# Mutating a minibinder against a PemK/MazF family toxin

The target is a type II toxin-antitoxin system PemK/MazF family toxin from Alphaproteobacteria.

Target sequence: MSGRPGTRHAAAKRSCFVRYSSRTPSSRNPPCSSRNGLVKKTKRPSVICERYDTIVVPFPFADIPILKRRPAAVISAGGFNRANDATVVAMITTAKASNWPSDVAITDLDAAGLRVPCLIRWRMATIPNDLVLRRLGELNPLDRLECERQLANILR

Starting binder sequence: MDDLTPDEFETVRIAFWLFLVGDDLDPDSYSEAEYERMMREWYEEIRRIVPDRSRRQFIDWIADF

All structures and binding outcomes here are computed predictions, not laboratory measurements.

## 1. D23N+D64E

Binder D23, in helix 1, forms a salt bridge with target R69. Binder D64, in helix 3, touches target T93 and A97 and pairs with R121 and R123. What does D23N+D64E do?

Result: Predicted affinity rises, and this becomes the best design so far. N23 gives up its salt bridge. E64 keeps target R121 and A97, loses R123 and makes backbone hydrogen bonds with R70 and T93. The longer acid may seat helix 3 better, though neither mutation is tested alone.

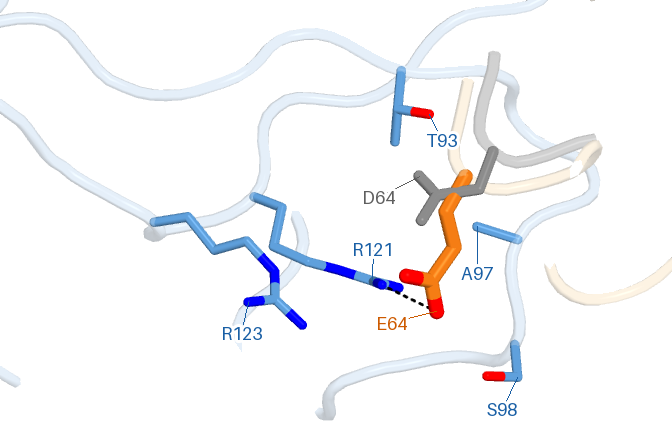
D64E near target T93, R121 and R123, with the old side chain gray, the new one orange and target residues blue. These views use one predicted model apiece and draw its polar contacts as dashes; only those that persist from model to model count as bonds in the text.

## 2. E10M+I14R+A63L

Binder E10, I14 and A63 all lie against target K96. I14 also touches target T94, V116 and P117, and A63 makes backbone hydrogen bonds with T93 and T94. How does E10M+I14R+A63L fare?

Result: The mutant is far less likely to bind, by the model, and has no reliable pose. Arginine probably suits neither the nonpolar patch nor the nearby lysine, and leucine may crowd the backbone contact.

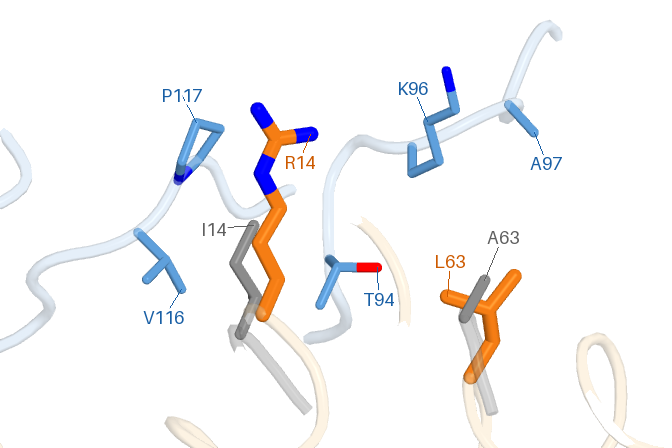
I14R and A63L beside target T94, K96 and V116.

## 3. F19H+D24Y+E64K

Binder F19 rests on target F17 and L67, while binder D24 and E64 pair with target R134 and R121, respectively. What follows from F19H+D24Y+E64K?

Result: Predicted affinity falls sharply, and the pose moves. H19 hydrogen-bonds to target Y20, Y24 lies on L133 and R134, and both salt bridges vanish. Removing two acids and adding a lysine probably fits this arginine-rich surface poorly.

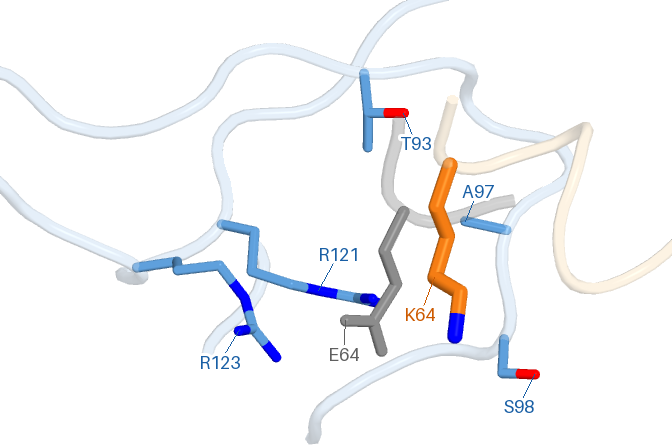
E64K near target T93, R121 and R123.

## 4. V21W+F65Q

Binder V21 touches target L136 and makes a backbone hydrogen bond with R134. The binder's last residue, F65, rests on target L67, with backbone bonds to R70 and T93. What is the effect of V21W+F65Q?

Result: The predicted effect is strongly negative, with no dependable pose. Tryptophan may be too large for the valine's site, and glutamine gives up a nonpolar ring.

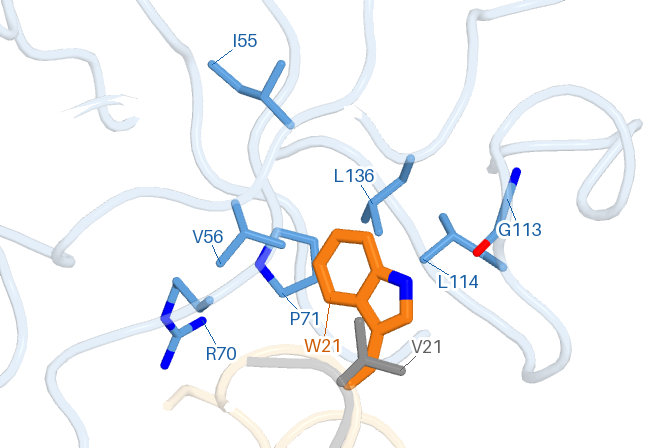
V21W overlaid on the earlier pose, near target V56, L114 and L136.

## 5. V21H+D28E

Binder V21 sits against target R134 and L136, and binder loop residue D28 forms a salt bridge with target R115. How does V21H+D28E compare?

Result: It is expected to reduce affinity greatly. H21 keeps the valine's contacts and adds a hydrogen bond to the backbone of target G113, but E28 loses the salt bridge, and binder L18 leaves target T93. The new bond apparently cannot offset these losses.

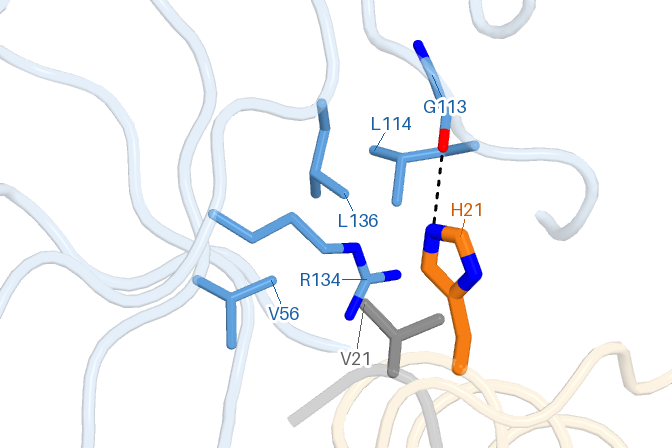
V21H among target G113, R134 and L136.

## 6. V21Y+E45T

Binder V21 contacts target R134 and L136. In helix 2, binder E45 hydrogen-bonds to target S15 and the C16 backbone and touches F17. What happens with V21Y+E45T?

Result: Binding is much less likely, by the model, and the pose is uncertain. All three rings tried at position 21 appear in poor mutants, suggesting limited room, although the shorter threonine may also matter.

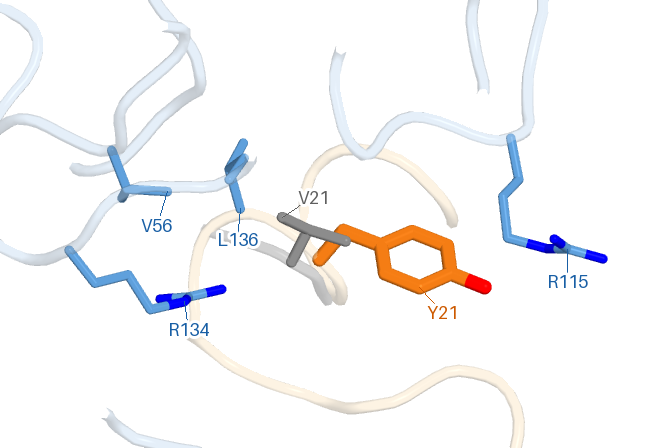
V21Y overlaid on the earlier pose, near target V56, R134 and L136.

## 7. W42Y+R53Y

Binder W42, in helix 2, leans on target F17, and binder loop residue R53 pairs with target D63. What does W42Y+R53Y change?

Result: Predicted affinity stays about the same, and the mutant is not kept. Neither tyrosine holds a lasting target contact. The pose shifts and binder E64 gains a hydrogen bond to target S98, so the old contacts may be dispensable or compensated.

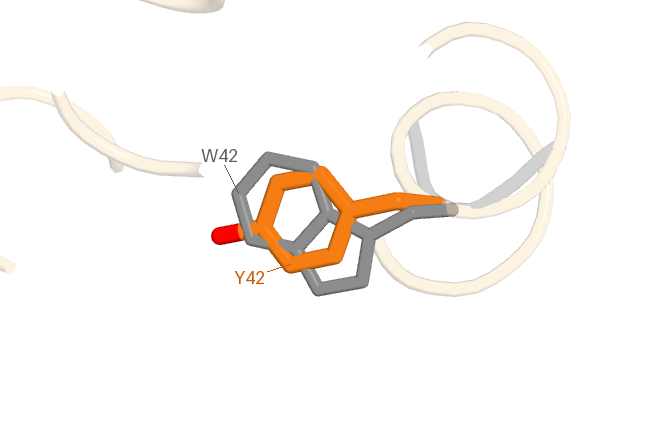
W42Y with the old binder overlaid on the new pose, and no target residue close enough to draw.

## 8. L18M+M38Y+R53A

Binder L18 nestles among target P71, T93, T94, V116 and C118. Binder M38 touches target Y20, and binder R53 pairs with target D63. How does L18M+M38Y+R53A perform?

Result: Predicted affinity drops steeply. M18 trades target T94 for I92, Y38 only grazes Y20, A53 has no stable contact, and binder F19 and W42 lose target F17. Mutant 7 tolerates losing the R53 salt bridge, so disturbed packing is the likelier cause.

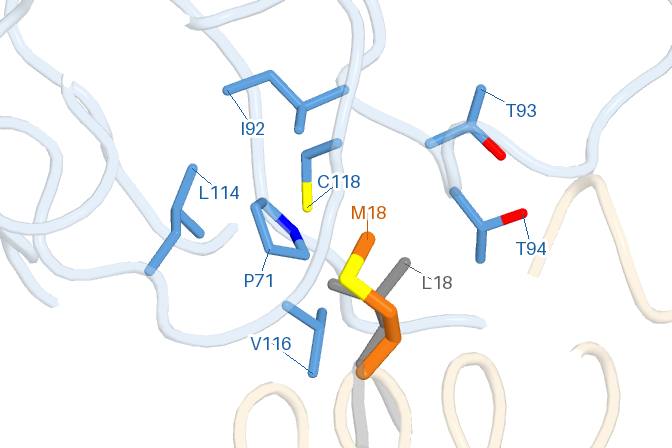
L18M among target P71, I92, T93 and V116.

## 9. D7F+I46F

Binder D7 forms a salt bridge with target K96, and binder I46, in helix 2, rests on target F17. What comes of D7F+I46F?

Result: The model finds this mutant far less likely to bind and cannot place it reliably. F7 cannot pair with the lysine, and a rigid ring at 46 may fit badly.

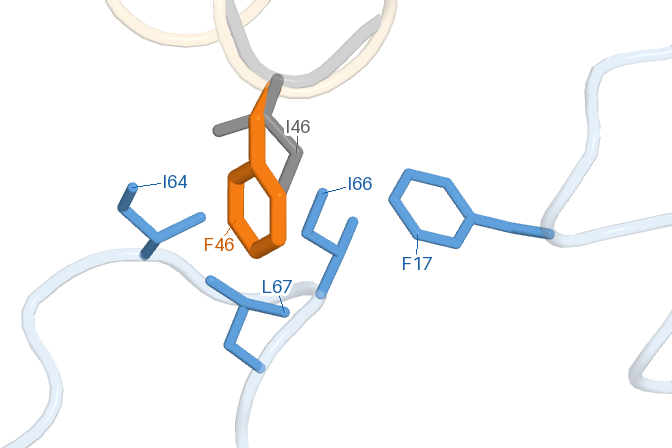
I46F overlaid on the earlier pose, near target F17, I64 and L67.

## 10. L25F+F65G

Binder loop residue L25 touches target Y20. Binder F65 rests on target L67 and bonds through its backbone to R70 and T93. What does L25F+F65G do?

Result: A large loss of affinity is predicted. F25 finds no lasting partner, and G65 only brushes the target, though binder A63 gains a backbone-to-backbone bond with target T94. As mutant 4 also suggests, the terminal ring may anchor the binder's tail.

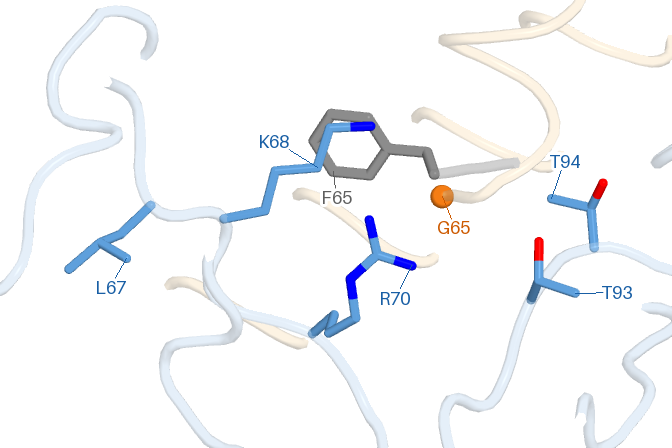
F65G near target L67, R70 and T93.

## 11. G22E+M38Y

Binder G22, in helix 1, lightly touches target V56, R69, R70 and R134, while binder M38 lies on target Y20. How does G22E+M38Y fare?

Result: The predicted effect is heavily negative, and no trustworthy pose emerges. Despite the nearby arginines, glutamate may be too long for the glycine's space. M38Y, shared with mutant 8, is also suspect.

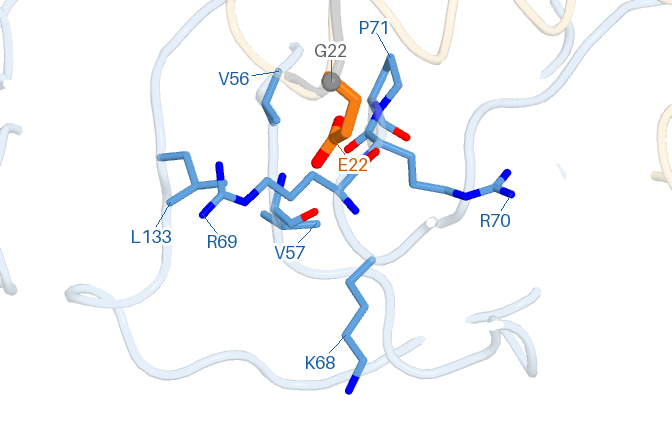
G22E overlaid on the earlier pose, near target V56, R69 and R70.

## 12. W17V+G22A+I46M

Binder W17 covers target L114, R115 and V116, binder G22 skims target V56, R69, R70 and R134, and binder I46 touches target F17. What follows from W17V+G22A+I46M?

Result: The mutant is expected to enhance affinity and becomes the best design so far. In a shifted pose, V17 keeps target R115 and V116, A22 meets R69 and makes a backbone bond with R134, and M46 reaches Y20 and F61. Binder D26 gains a salt bridge with target R115. A methyl at 22 and a flexible chain at 46 may fit where glutamate and phenylalanine do not, but the credit cannot be divided.

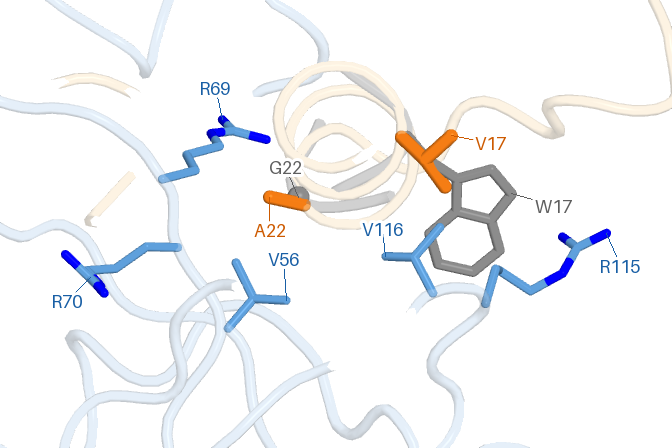
W17V and G22A near target R69, R115 and V116, with the old binder overlaid on the new pose.

## 13. F19G+E41W

Binder F19 now lies against target F17 and Y20, and binder E41 pairs with target R14. What is the effect of F19G+E41W?

Result: Predicted affinity falls a long way, leaving no reliable pose. Glycine removes the aromatic packing and may loosen helix 1, while tryptophan cannot replace the salt bridge.

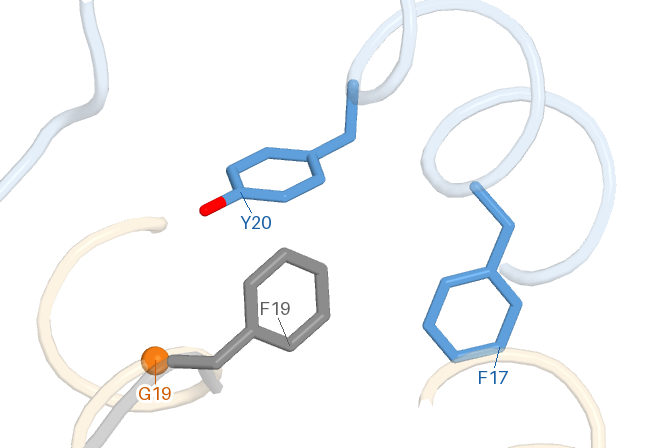
F19G overlaid on the earlier pose, beside target F17 and Y20.

## 14. F19M+P27Q+A63V

Binder F19 touches target F17 and Y20, and binder P27 touches target R115. Binder A63 lies by target K96, with backbone bonds to T93 and T94. How does F19M+P27Q+A63V compare?

Result: It is far less likely to bind, by the model. The pose moves, M19 keeps only target Y20, and Q27 scarcely reaches R115. V63 gains target A97 but loses the T94 bond. Position 19 may need its ring, and position 63 a small side chain.

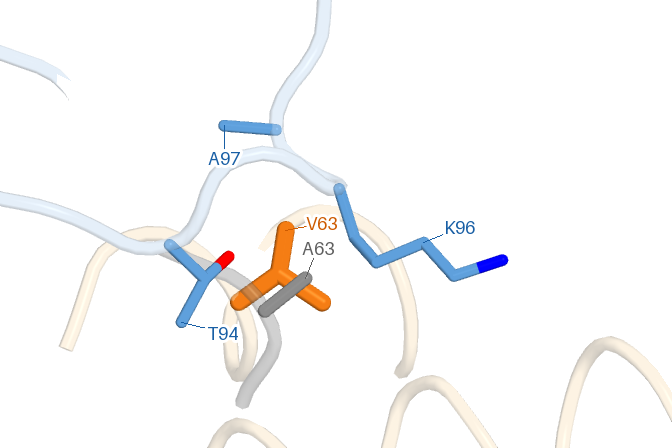
A63V beside target T94, K96 and A97.

## 15. R37W+E45M+I49M

In helix 2, binder R37 sits near the like-charged target R14, binder E45 grazes target F17 and Y20, and binder I49 rests on target F61 and I64. What happens with R37W+E45M+I49M?

Result: The mutations are expected to reduce affinity substantially. W37 lies on target R14, but M45 holds no contact, M49 hardly reaches its partners, and binder F65 stops packing against target R70 and P71. Lost packing may outweigh the relief of charge repulsion.

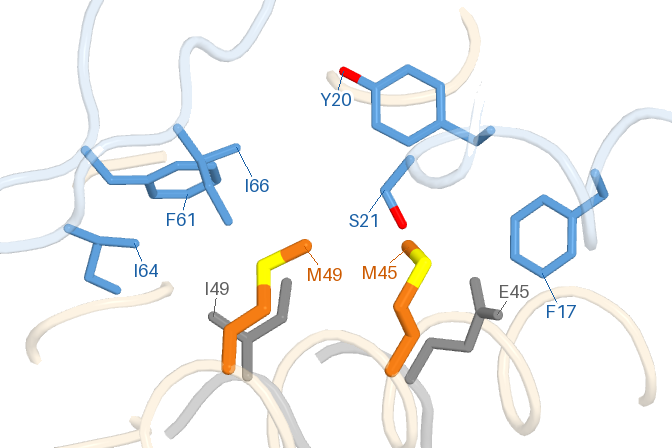
I49M and E45M near target F17, Y20, F61 and I64.

## 16. L18I+V21A

Binder L18 touches target T94, V116 and C118, and binder V21 contacts target L136 and R134. What does L18I+V21A change?

Result: Predicted affinity is essentially unchanged, so the best design so far stands. In a shifted pose, I18 adds target P71 and T93, while A21 loses L136 but keeps its backbone bond to R134. Position 21 seems to accept shrinking more readily than growth.

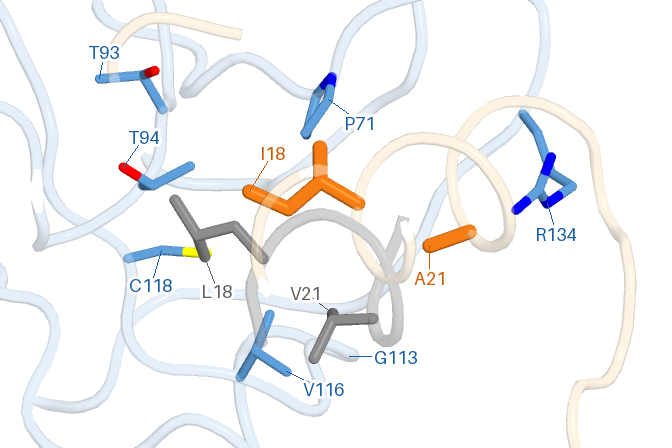
L18I and V21A near target P71, T93, V116 and R134.

## 17. Y30D+E45M+A63Y

Binder Y30 leans on target K13, and binder E45 brushes target F17 and Y20. Binder A63 sits against target T93, T94 and K96. How does Y30D+E45M+A63Y perform?

Result: The predicted effect is severely negative, with no dependable pose. Tyrosine, like leucine and valine, may crowd position 63, though each comes with other mutations.

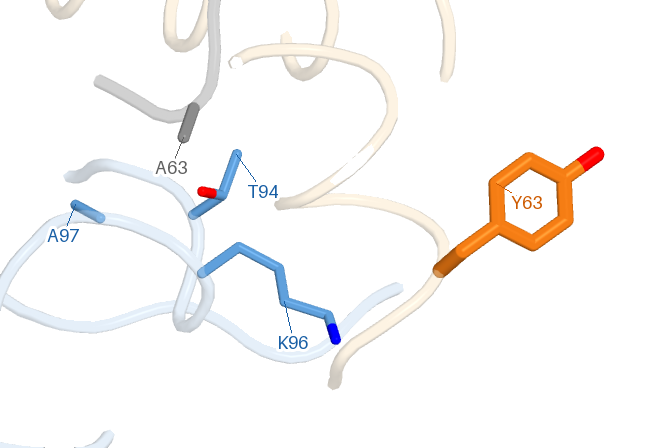
A63Y overlaid on the earlier pose, near target T94, K96 and A97.

## 18. F16E+F19S+D24E

Binder F16 and F19 both touch target F17, and F19 also touches target Y20. Binder D24 pairs with target R134. What comes of F16E+F19S+D24E?

Result: The model makes binding far less likely and settles on no pose. D24E preserves the charge, so replacing two rings with polar groups beside the target's aromatics is the more plausible cause.

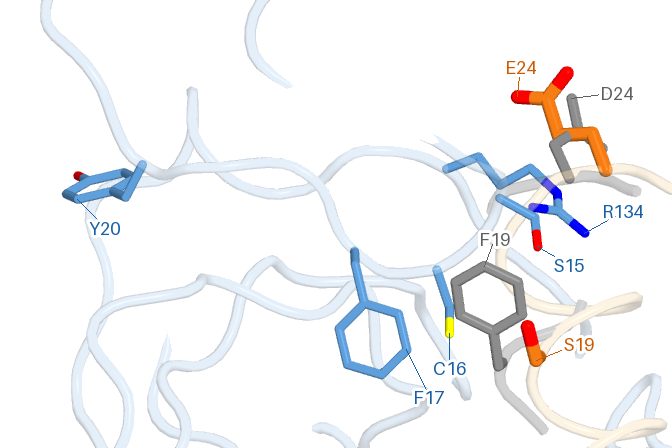
F19S and D24E with target F17, Y20 and R134.

## 19. T11E+M38L

Binder T11 touches target K96, and binder M38 now rests on target K13 and F17. What does T11E+M38L do?

Result: Predicted affinity declines sharply as the pose shifts. E11 only grazes target A97 and forms no salt bridge with K96. L38 loses steady contact, and binder I14, F16 and M46 each lose a partner. Branched leucine may lack methionine's reach.

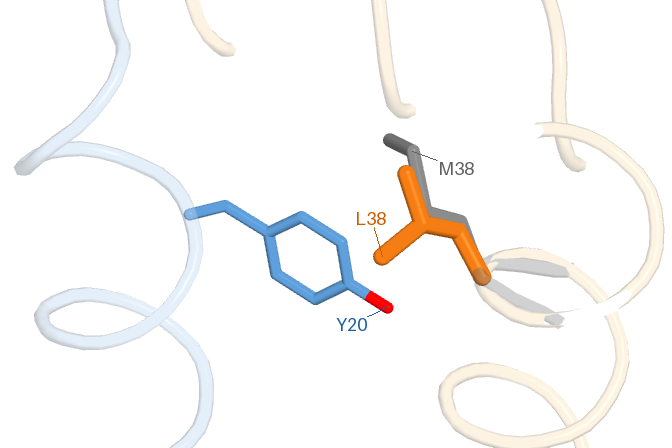
M38L near target Y20, with the old binder overlaid on the new pose.

## What this target wants from a binder

The best design overall is mutant 12, carrying W17V+G22A+D23N+I46M+D64E. Its modelled interface is confident, and it is predicted to bind far better than the start.

Final binder sequence: MDDLTPDEFETVRIAFVLFLVANDLDPDSYSEAEYERMMREWYEEMRRIVPDRSRRQFIDWIAEF

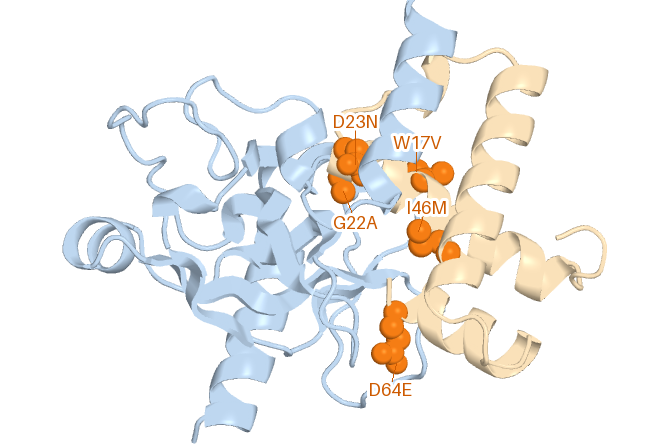
The final complex, with the target pale blue, the binder pale orange and side chains that differ from the start as orange spheres.

Every mutant combines mutations, so preferences at single positions are inferences. The predictions favor aliphatic side chains at binder positions 14, 17 and 18, covering the target patch around T94, V116, P117 and C118. They favor phenylalanine at binder 16 and 19 against target F17 and Y20, with binder M38, M46 and I49 extending the packing toward target F61 and I64. Binder F65 appears to secure the tail beside target K68, R70 and P71.

Small residues are favored where the binder's backbone bonds to the target: valine or alanine at 21 and alanine at 22 by target R134, and alanine at 63 by target T93 and T94. Acids suit the surrounding positive charges, with binder D7 facing target K96, D24 facing R134, D26 and D28 facing R115, E41 facing R14 and E64 facing R121.

The predictions argue against bulky side chains at binder 21, 22 and 63, replacing the rings at 19 and 65, and adding positive charge at 14 or 64. An added acid is no guarantee either, since it probably needs both room and a partner within reach.